# Designing a Minibinder Against PatD, One Substitution at a Time

The target is the heterocyst frequency control protein PatD from Chroococcales, possibly shown here as a single domain. Heterocysts are the specialized nitrogen-fixing cells of certain filamentous cyanobacteria. The binder is a 64-residue helical minibinder. Every structure and every outcome below is computed by a model, not measured, so whether any of these designs really binds is unknown.

Target sequence: MLPSSYKEVYQNFLEALKSLQEAEKLSTEERITAFARVEHMFQNQLLTLTDEELDPNIVSRWLPIQTELHRMFKLLATDWLFLRSSRQVSTQKERLKLFCDRIEQMSKFCRILLEETD

Starting binder sequence: MEEEELEDESLDEEDDKLFDLLEKYIEELEDGGDPSEIFEEILKMVKNNPELAEIFREFLSIFQ

Predicted structure:
Amino acid sequence: MLPSSYKEVYQNFLEALKSLQEAEKLSTEERITAFARVEHMFQNQLLTLTDEELDPNIVSRWLPIQTELHRMFKLLATDWLFLRSSRQVSTQKERLKLFCDRIEQMSKFCRILLEETD
Amino acid sequence: MEEEELEDESLDEEDDKLFDLLEKYIEELEDGGDPSEIFEEILKMVKNNPELAEIFREFLSIFQ
Repeated sequence: MLPSSYKEVYQNFLEALKSLQEAEKLSTEERITAFARVEHMFQNQLLTLTDEELDPNIVSRWLPIQTELHRMFKLLATDWLFLRSSRQVSTQKERLKLFCDRIEQMSKFCRILLEETD
Repeated sequence: MEEEELEDESLDEEDDKLFDLLEKYIEELEDGGDPSEIFEEILKMVKNNPELAEIFREFLSIFQ
């Protein structure tokens, strides 16, 4: 079971991801703001979490998922760059779906870490 | 007859190639490998394409 401070970080990040996941409904400006929030929380909150305060049993369950979230955020940020740079409507639609699928994948990992989802 | 498509898909095909290389770059770094060859390939691709070069510079800032 993760400490409460860790759970608070993942819960807040999950909320930010849910807001960004509605990207198809957001204006371009709203989408930029929502991504900036996710990026800020990742860089200033998620990246600061370490295994130093965690029991070894918790580390073995937490570390693989945290590592995958780090990889997935880099891919999400890359998806975002290509979404912003697309010039054709068909390409924009494809890249938006990739972007949203990545958000859903990250959300699933956050929910696994929270385990207390019922 | 068919719907007329005047758009040139090649405009975004180079973006897709860059995306694949950036994904490989991330994978190599995360595997603890040496992404130098991938980096060189990216540099060659963006050398004369300022739009792709800008994307690559922003990508690198993610790791900083």

The target site is mostly helical, with a short loop at Ser86, Arg87 and Gln88. It mixes two characters: nonpolar surface around Leu75, Ala77, Leu81 and Phe82, and positive charge from Arg71, Lys74, Arg84, Arg87, Arg95 and Arg102. The starting binder meets it with helices 1 and 3. Its Leu18, Phe19, Leu22 and Ile55 pack against the target's Phe82, while acidic residues such as Asp15, Asp16 and Glu58 pair with target arginines.

Each design below is compared with the best design so far.

## 1. Glu30→Phe

Binder Glu30 sits near the end of helix 1, where it packs on the target's Arg71 and forms a salt bridge with Lys74. Can an aromatic ring do more here than a negative charge?

Result: The substitution is predicted to be beneficial, and it is carried forward. Phe30 keeps the packing on Arg71 and adds Leu75, while the binder shifts in its pose. A likely reason is that the nonpolar ring suits Leu75 better than a charged group does.

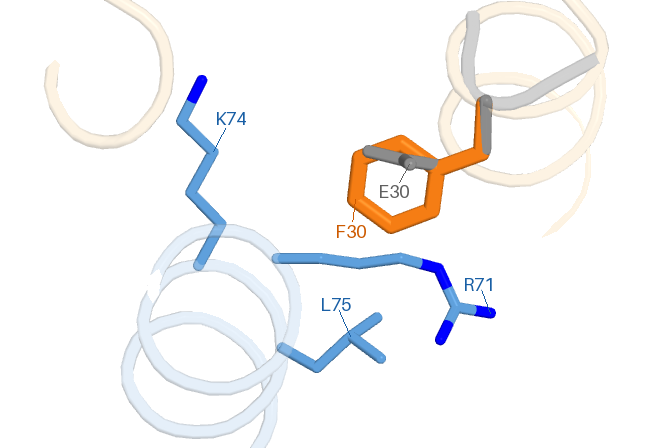
Glu30→Phe, with the old side chain in gray, the new one in orange, and the target's Arg71, Lys74 and Leu75 in blue. Here and below, any dashes link polar atoms that lie close in one sampled model; the text goes by what most predictions agree on, which may be fewer bonds.

## 2. Phe19→Val

Phe19, in the middle of helix 1, packs on the target's Phe82, Ser85 and Arg95. Is a smaller nonpolar side chain enough?

Result: This design is expected to be a weaker binder, so Phe19 stays. Val19 touches only Phe82, and the pose shifts again. The smaller side chain probably cannot cover as much of the target's surface.

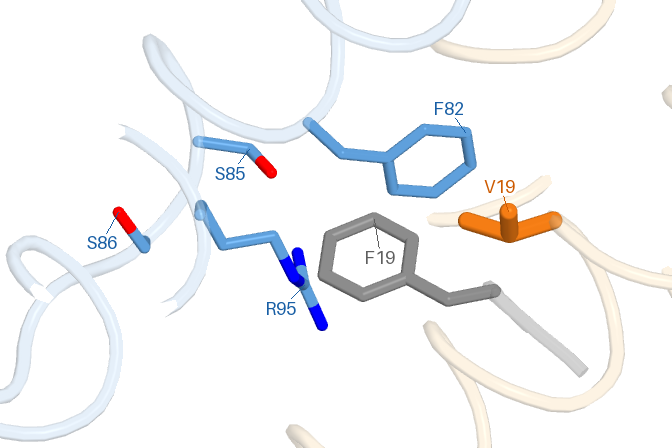
Phe19→Val beside the target's Phe82, Ser85, Ser86 and Arg95.

## 3. Glu23→Gln with Phe30→Glu

Glu23 in helix 1 packs on the target's Phe82 and forms a salt bridge with Arg95. Phe30 packs on Arg71 and Leu75. What happens if position 23 loses its charge while position 30 regains one?

Result: The pair is predicted to be deleterious, and neither substitution is kept. Gln23 has only marginal contact with Asp79 and Arg102, and Glu30 returns to a salt bridge with Lys74. Losing a charge pair at 23 and nonpolar packing at 30 could each contribute, but this design cannot separate them.

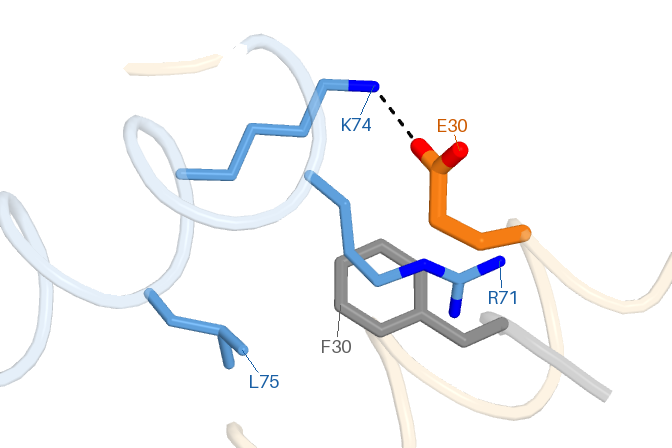
Phe30→Glu beside the target's Arg71, Lys74 and Leu75.

## 4. Ile26→Lys

Ile26, toward the end of helix 1, packs on the target's Leu75 and Thr78. Does a long, positively charged side chain fit there?

Result: The substitution is expected to hurt, and Ile26 stays. Lys26 still packs on Leu75 but loses Thr78, and its charge lies close to the target's Arg102. Repulsion between the two positive charges is a plausible cause.

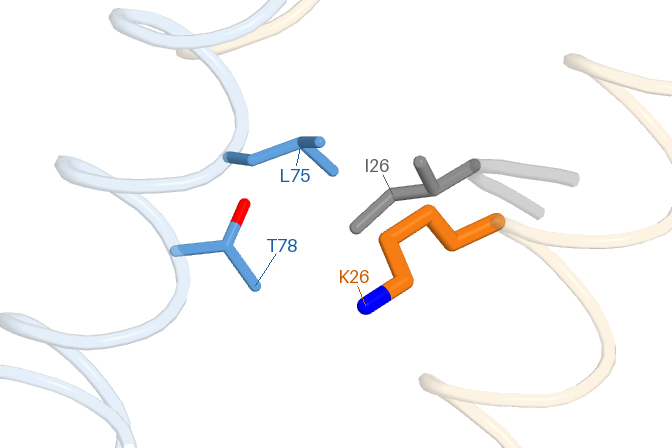
Ile26→Lys beside the target's Leu75 and Thr78.

## 5. Glu58→Tyr

Glu58 in helix 3 packs on the target's Leu81 and forms a salt bridge with Arg84. Could tyrosine replace that mixed role with a larger aromatic surface?

Result: This design is expected to be a far weaker binder, and Glu58 stays. The model no longer places the binder reliably, so there are no new contacts to interpret. The loss of the negative charge opposite Arg84 may be part of the problem.

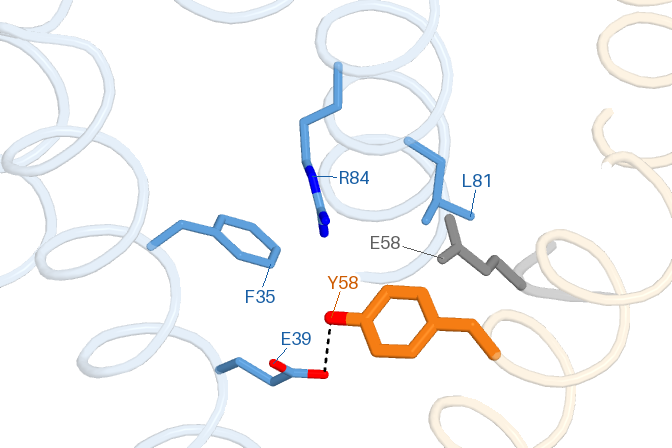
Glu58→Tyr beside the target's Phe35, Glu39, Leu81 and Arg84.

## 6. Leu22→Pro

Leu22 lies in the middle of helix 1 and packs on the target's Phe82. Can proline take its place?

Result: The substitution is predicted to be strongly deleterious, and Leu22 stays. Again the model finds no dependable placement. Proline tends to disrupt the middle of a helix, and helix 1 supplies much of this interface, so damage to the helix itself is the likely cause.

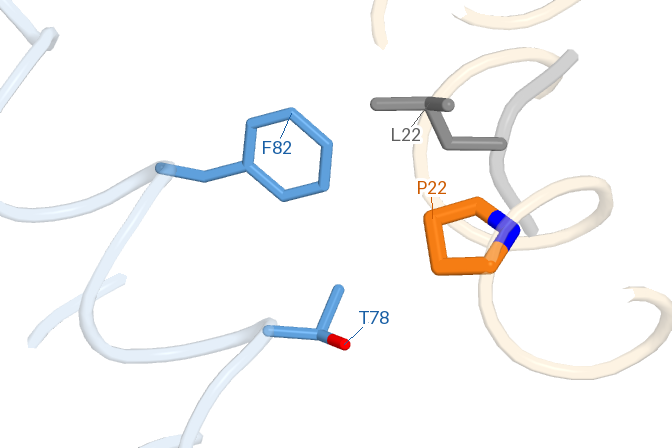
Leu22→Pro beside the target's Thr78 and Phe82.

## 7. Glu51→Tyr

Glu51 in helix 3 forms a salt bridge with the target's Arg87, in the loop. Is tyrosine a good trade for that charge pair?

Result: This design is expected to be a much stronger binder, and Tyr51 is carried forward. Its side chain packs on Arg87 and hydrogen-bonds to the backbone of the target's Ser85. Tyrosine can offer both an aromatic face and a polar group, which may suit this spot better than charge alone.

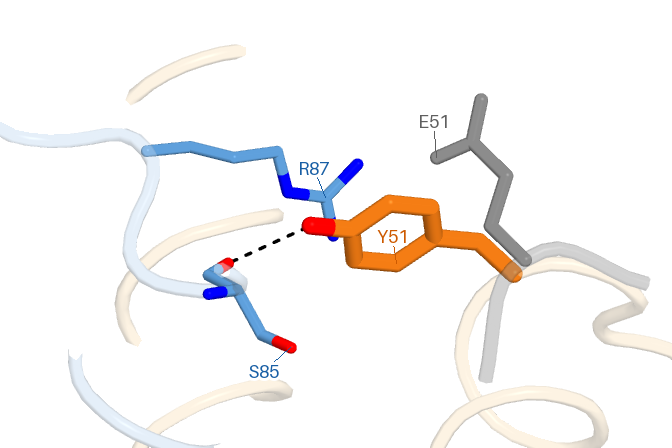
Glu51→Tyr beside the target's Ser85 and Arg87.

## 8. Ile26→Met

Ile26 still packs on the target's Leu75 and Thr78. Does a more flexible nonpolar side chain change anything?

Result: The substitution is predicted to be neutral, and Ile26 stays. Met26 packs on the same two residues, consistent with one nonpolar side chain standing in for another.

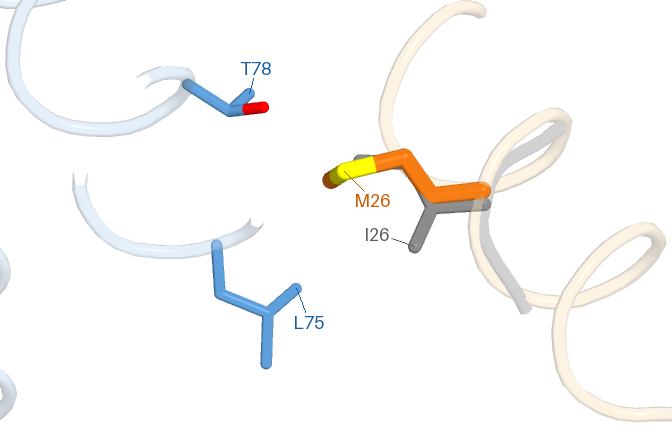
Ile26→Met beside the target's Leu75 and Thr78.

## 9. Asp15→Ala

Asp15 in helix 1 now forms a salt bridge with the target's Arg87. What does the interface do if that charge gives way to a small nonpolar side chain?

Result: The substitution is expected to help, and Ala15 is carried forward. Ala15 packs on the target's Phe82. As the pose shifts, binder Asp8 forms its own salt bridge with Arg87, although Glu23 loses its pairing with Arg95. A small nonpolar residue probably suits the surface of Phe82 better than a charged one.

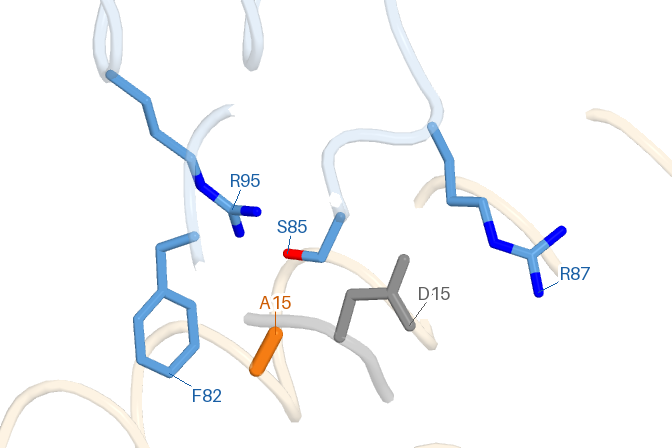
Asp15→Ala beside the target's Phe82, Ser85, Arg87 and Arg95.

## 10. Leu11→Phe

Leu11, in the first half of helix 1, packs on the target's Arg87. Would an aromatic ring improve on it?

Result: The change is predicted to be neutral, and Leu11 stays. Phe11 packs on Arg87 just as leucine does, and binder Phe19 gains a contact with Leu98. The extra size brings no clear predicted gain.

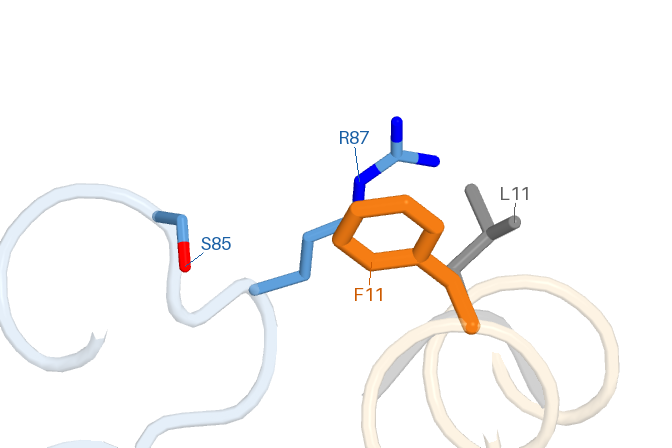
Leu11→Phe beside the target's Ser85 and Arg87.

## 11. Phe19→Leu

Phe19 now packs on the target's Thr78, Asp79 and Phe82. Leucine is larger than the valine of design 2, but is it large enough?

Result: This design is expected to be a far weaker binder, and Phe19 stays. Leu19 packs on Phe82 and Ser85, losing Thr78 and Asp79, and the pose shifts. As with valine, the missing aromatic ring is the likely weakness, though the contacts do not explain why the predicted loss is so large.

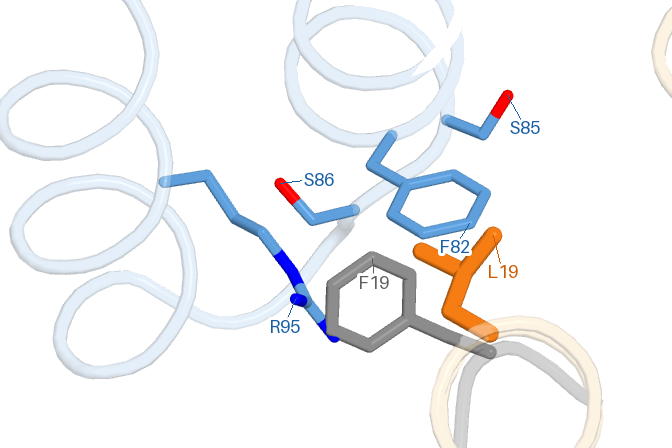
Phe19→Leu, with the old binder laid onto the new pose, beside the target's Phe82, Ser85, Ser86 and Arg95.

## 12. Phe19→Lys with Ile62→Tyr

Phe19 packs on the target's Thr78, Asp79 and Phe82. Ile62, near the end of helix 3, packs on Lys74 and Ala77, and its backbone hydrogen-bonds to Lys74. Can a charge at 19 and an aromatic ring at 62 work together?

Result: Together they are predicted to be neutral, and neither is kept. Lys19 forms a salt bridge with Asp79 and still packs on Phe82, but sits close to the like-charged Arg102. Tyr62 moves to Glu39 and hydrogen-bonds to Arg84. One substitution may offset the other, but the pair cannot show which.

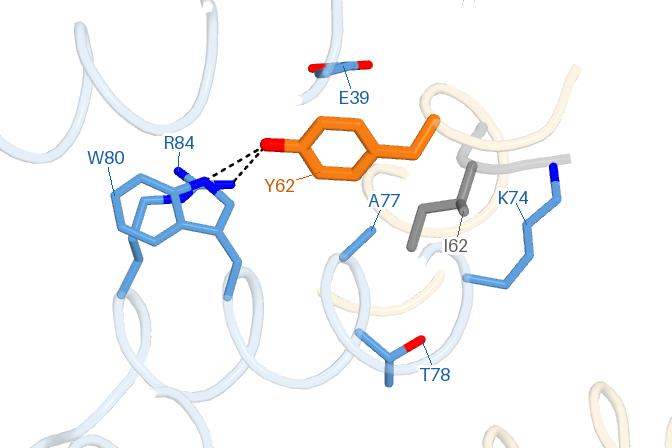
Ile62→Tyr beside the target's Glu39, Lys74, Ala77, Thr78, Trp80 and Arg84.

## 13. Glu5→Gln

Glu5, near the start of helix 1, only grazes the target's Gln88. Does its charge matter?

Result: Removing it is predicted to be neutral, and Glu5 stays. Gln5 makes no steady contact with the target, which fits a position at the margin of the interface.

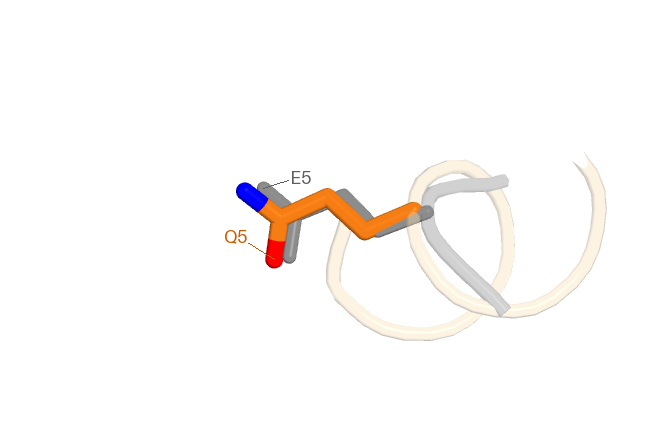
Glu5→Gln, with no target residue close enough to be drawn.

## 14. Asp8→Leu with Glu58→Ser

Asp8, early in helix 1, packs on and forms a salt bridge with the target's Arg87. Glu58 packs on Leu81 and pairs with Arg84. Can the binder give up both negative charges?

Result: The pair is expected to make a weaker binder, and both acids stay. Leu8 still packs on Arg87 and Ser58 on Leu81, but both salt bridges are gone. Lost charge pairing is the likely reason, though the share owed to each position is unknown.

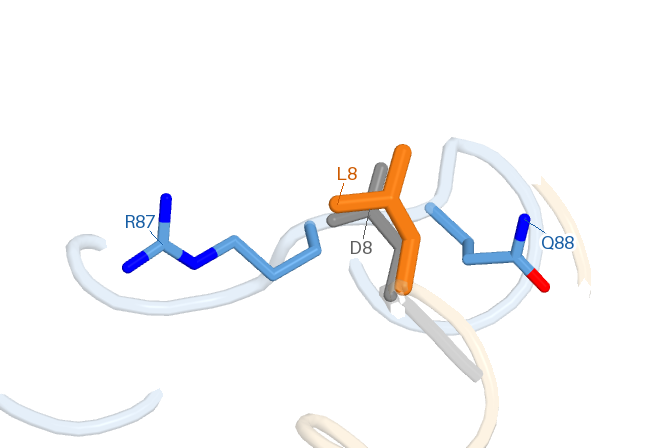
Asp8→Leu beside the target's Arg87 and Gln88.

## 15. Glu9→Lys with Phe63→Ile

Glu9 in helix 1 packs on the target's Gln88, and Phe63, near the end of helix 3, packs on Lys74. What follows from reversing the charge at 9 and trimming the ring at 63?

Result: The pair is predicted to be beneficial, and both substitutions are carried forward. Lys9 still packs on Gln88, while Ile63 has only slight contact with Lys74. Elsewhere, binder Phe19 gains Leu98 and Ile62 gains Leu81. These contacts do not show which substitution helps, or whether both do.

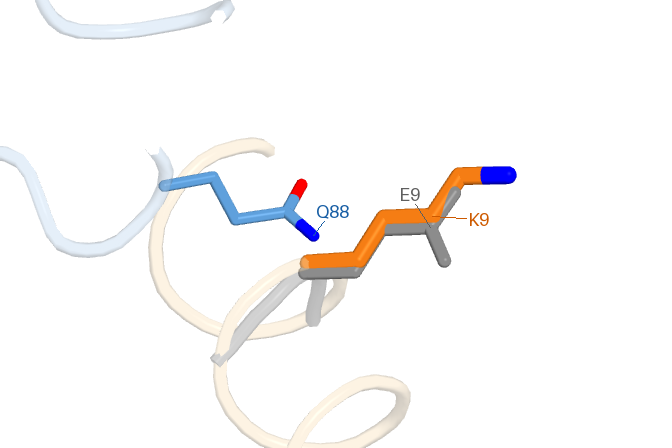
Glu9→Lys beside the target's Gln88.

## 16. Leu11→Phe, again

Leu11 still packs on the target's Arg87. Does phenylalanine fare differently now that positions 9 and 63 have changed?

Result: It is again predicted to be neutral, and Leu11 stays. Phe11 keeps the packing on Arg87, while Tyr51 loses its hydrogen bond to the backbone of Ser85. Why that loss carries no predicted cost is not clear from the contacts.

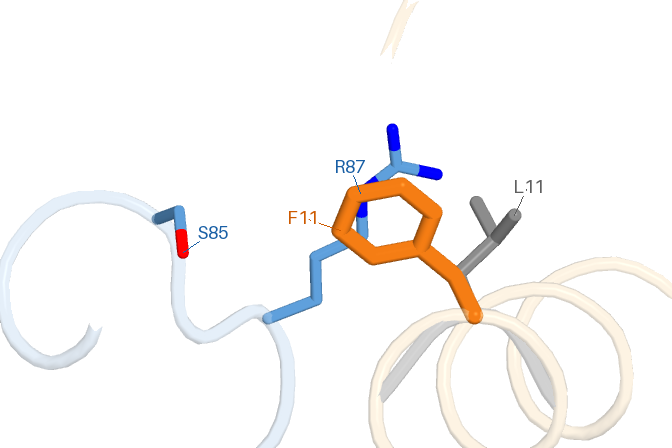
Leu11→Phe beside the target's Ser85 and Arg87.

## The best design overall

The best design overall is the one from design 15, carrying Glu9→Lys, Asp15→Ala, Glu30→Phe, Glu51→Tyr and Phe63→Ile. It is expected to be a much stronger binder than the starting design.

Final binder sequence: MEEEELEDKSLDEEADKLFDLLEKYIEELFDGGDPSEIFEEILKMVKNNPYLAEIFREFLSIIQ

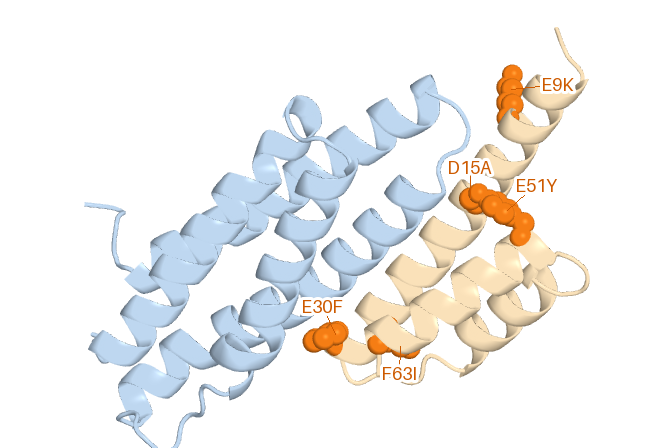
The whole final complex, with the target in pale blue, the binder in pale orange, and the side chains that differ from the start as orange spheres.

## What this target wants from a binder

The predictions favor a nonpolar core on helix 1, facing the target's Phe82, Thr78 and Leu75. Position 19 favors phenylalanine: valine and leucine are both predicted to be worse, although lysine is tolerated when paired with Ile62→Tyr. Position 26 accepts isoleucine or methionine but not lysine, and position 15 favors small, nonpolar alanine. At position 30, phenylalanine is preferred to glutamate; the reversal agrees, but it came with a second change. Position 11 takes leucine or phenylalanine equally well.

On helix 3, tyrosine at position 51 suits Ser85 and Arg87, and accounts for the largest predicted gain from a single substitution.

Negative charge still has its place opposite the target's arginines. Glu58, facing Arg84, looks worth keeping, since both designs that replace it are predicted to be worse, one of them alongside the loss of Asp8. Asp8, opposite Arg87, is probably useful too, but was never tested alone. Yet acids are not best everywhere near positive charge: positions 15, 30 and 51 all improve in the predictions when they lose one.

What to avoid is proline within helix 1, positive charge near Arg102 at position 26, and smaller replacements for Phe19. The benefit of Lys9 and Ile63 is best treated as belonging to the pair until each is tested separately.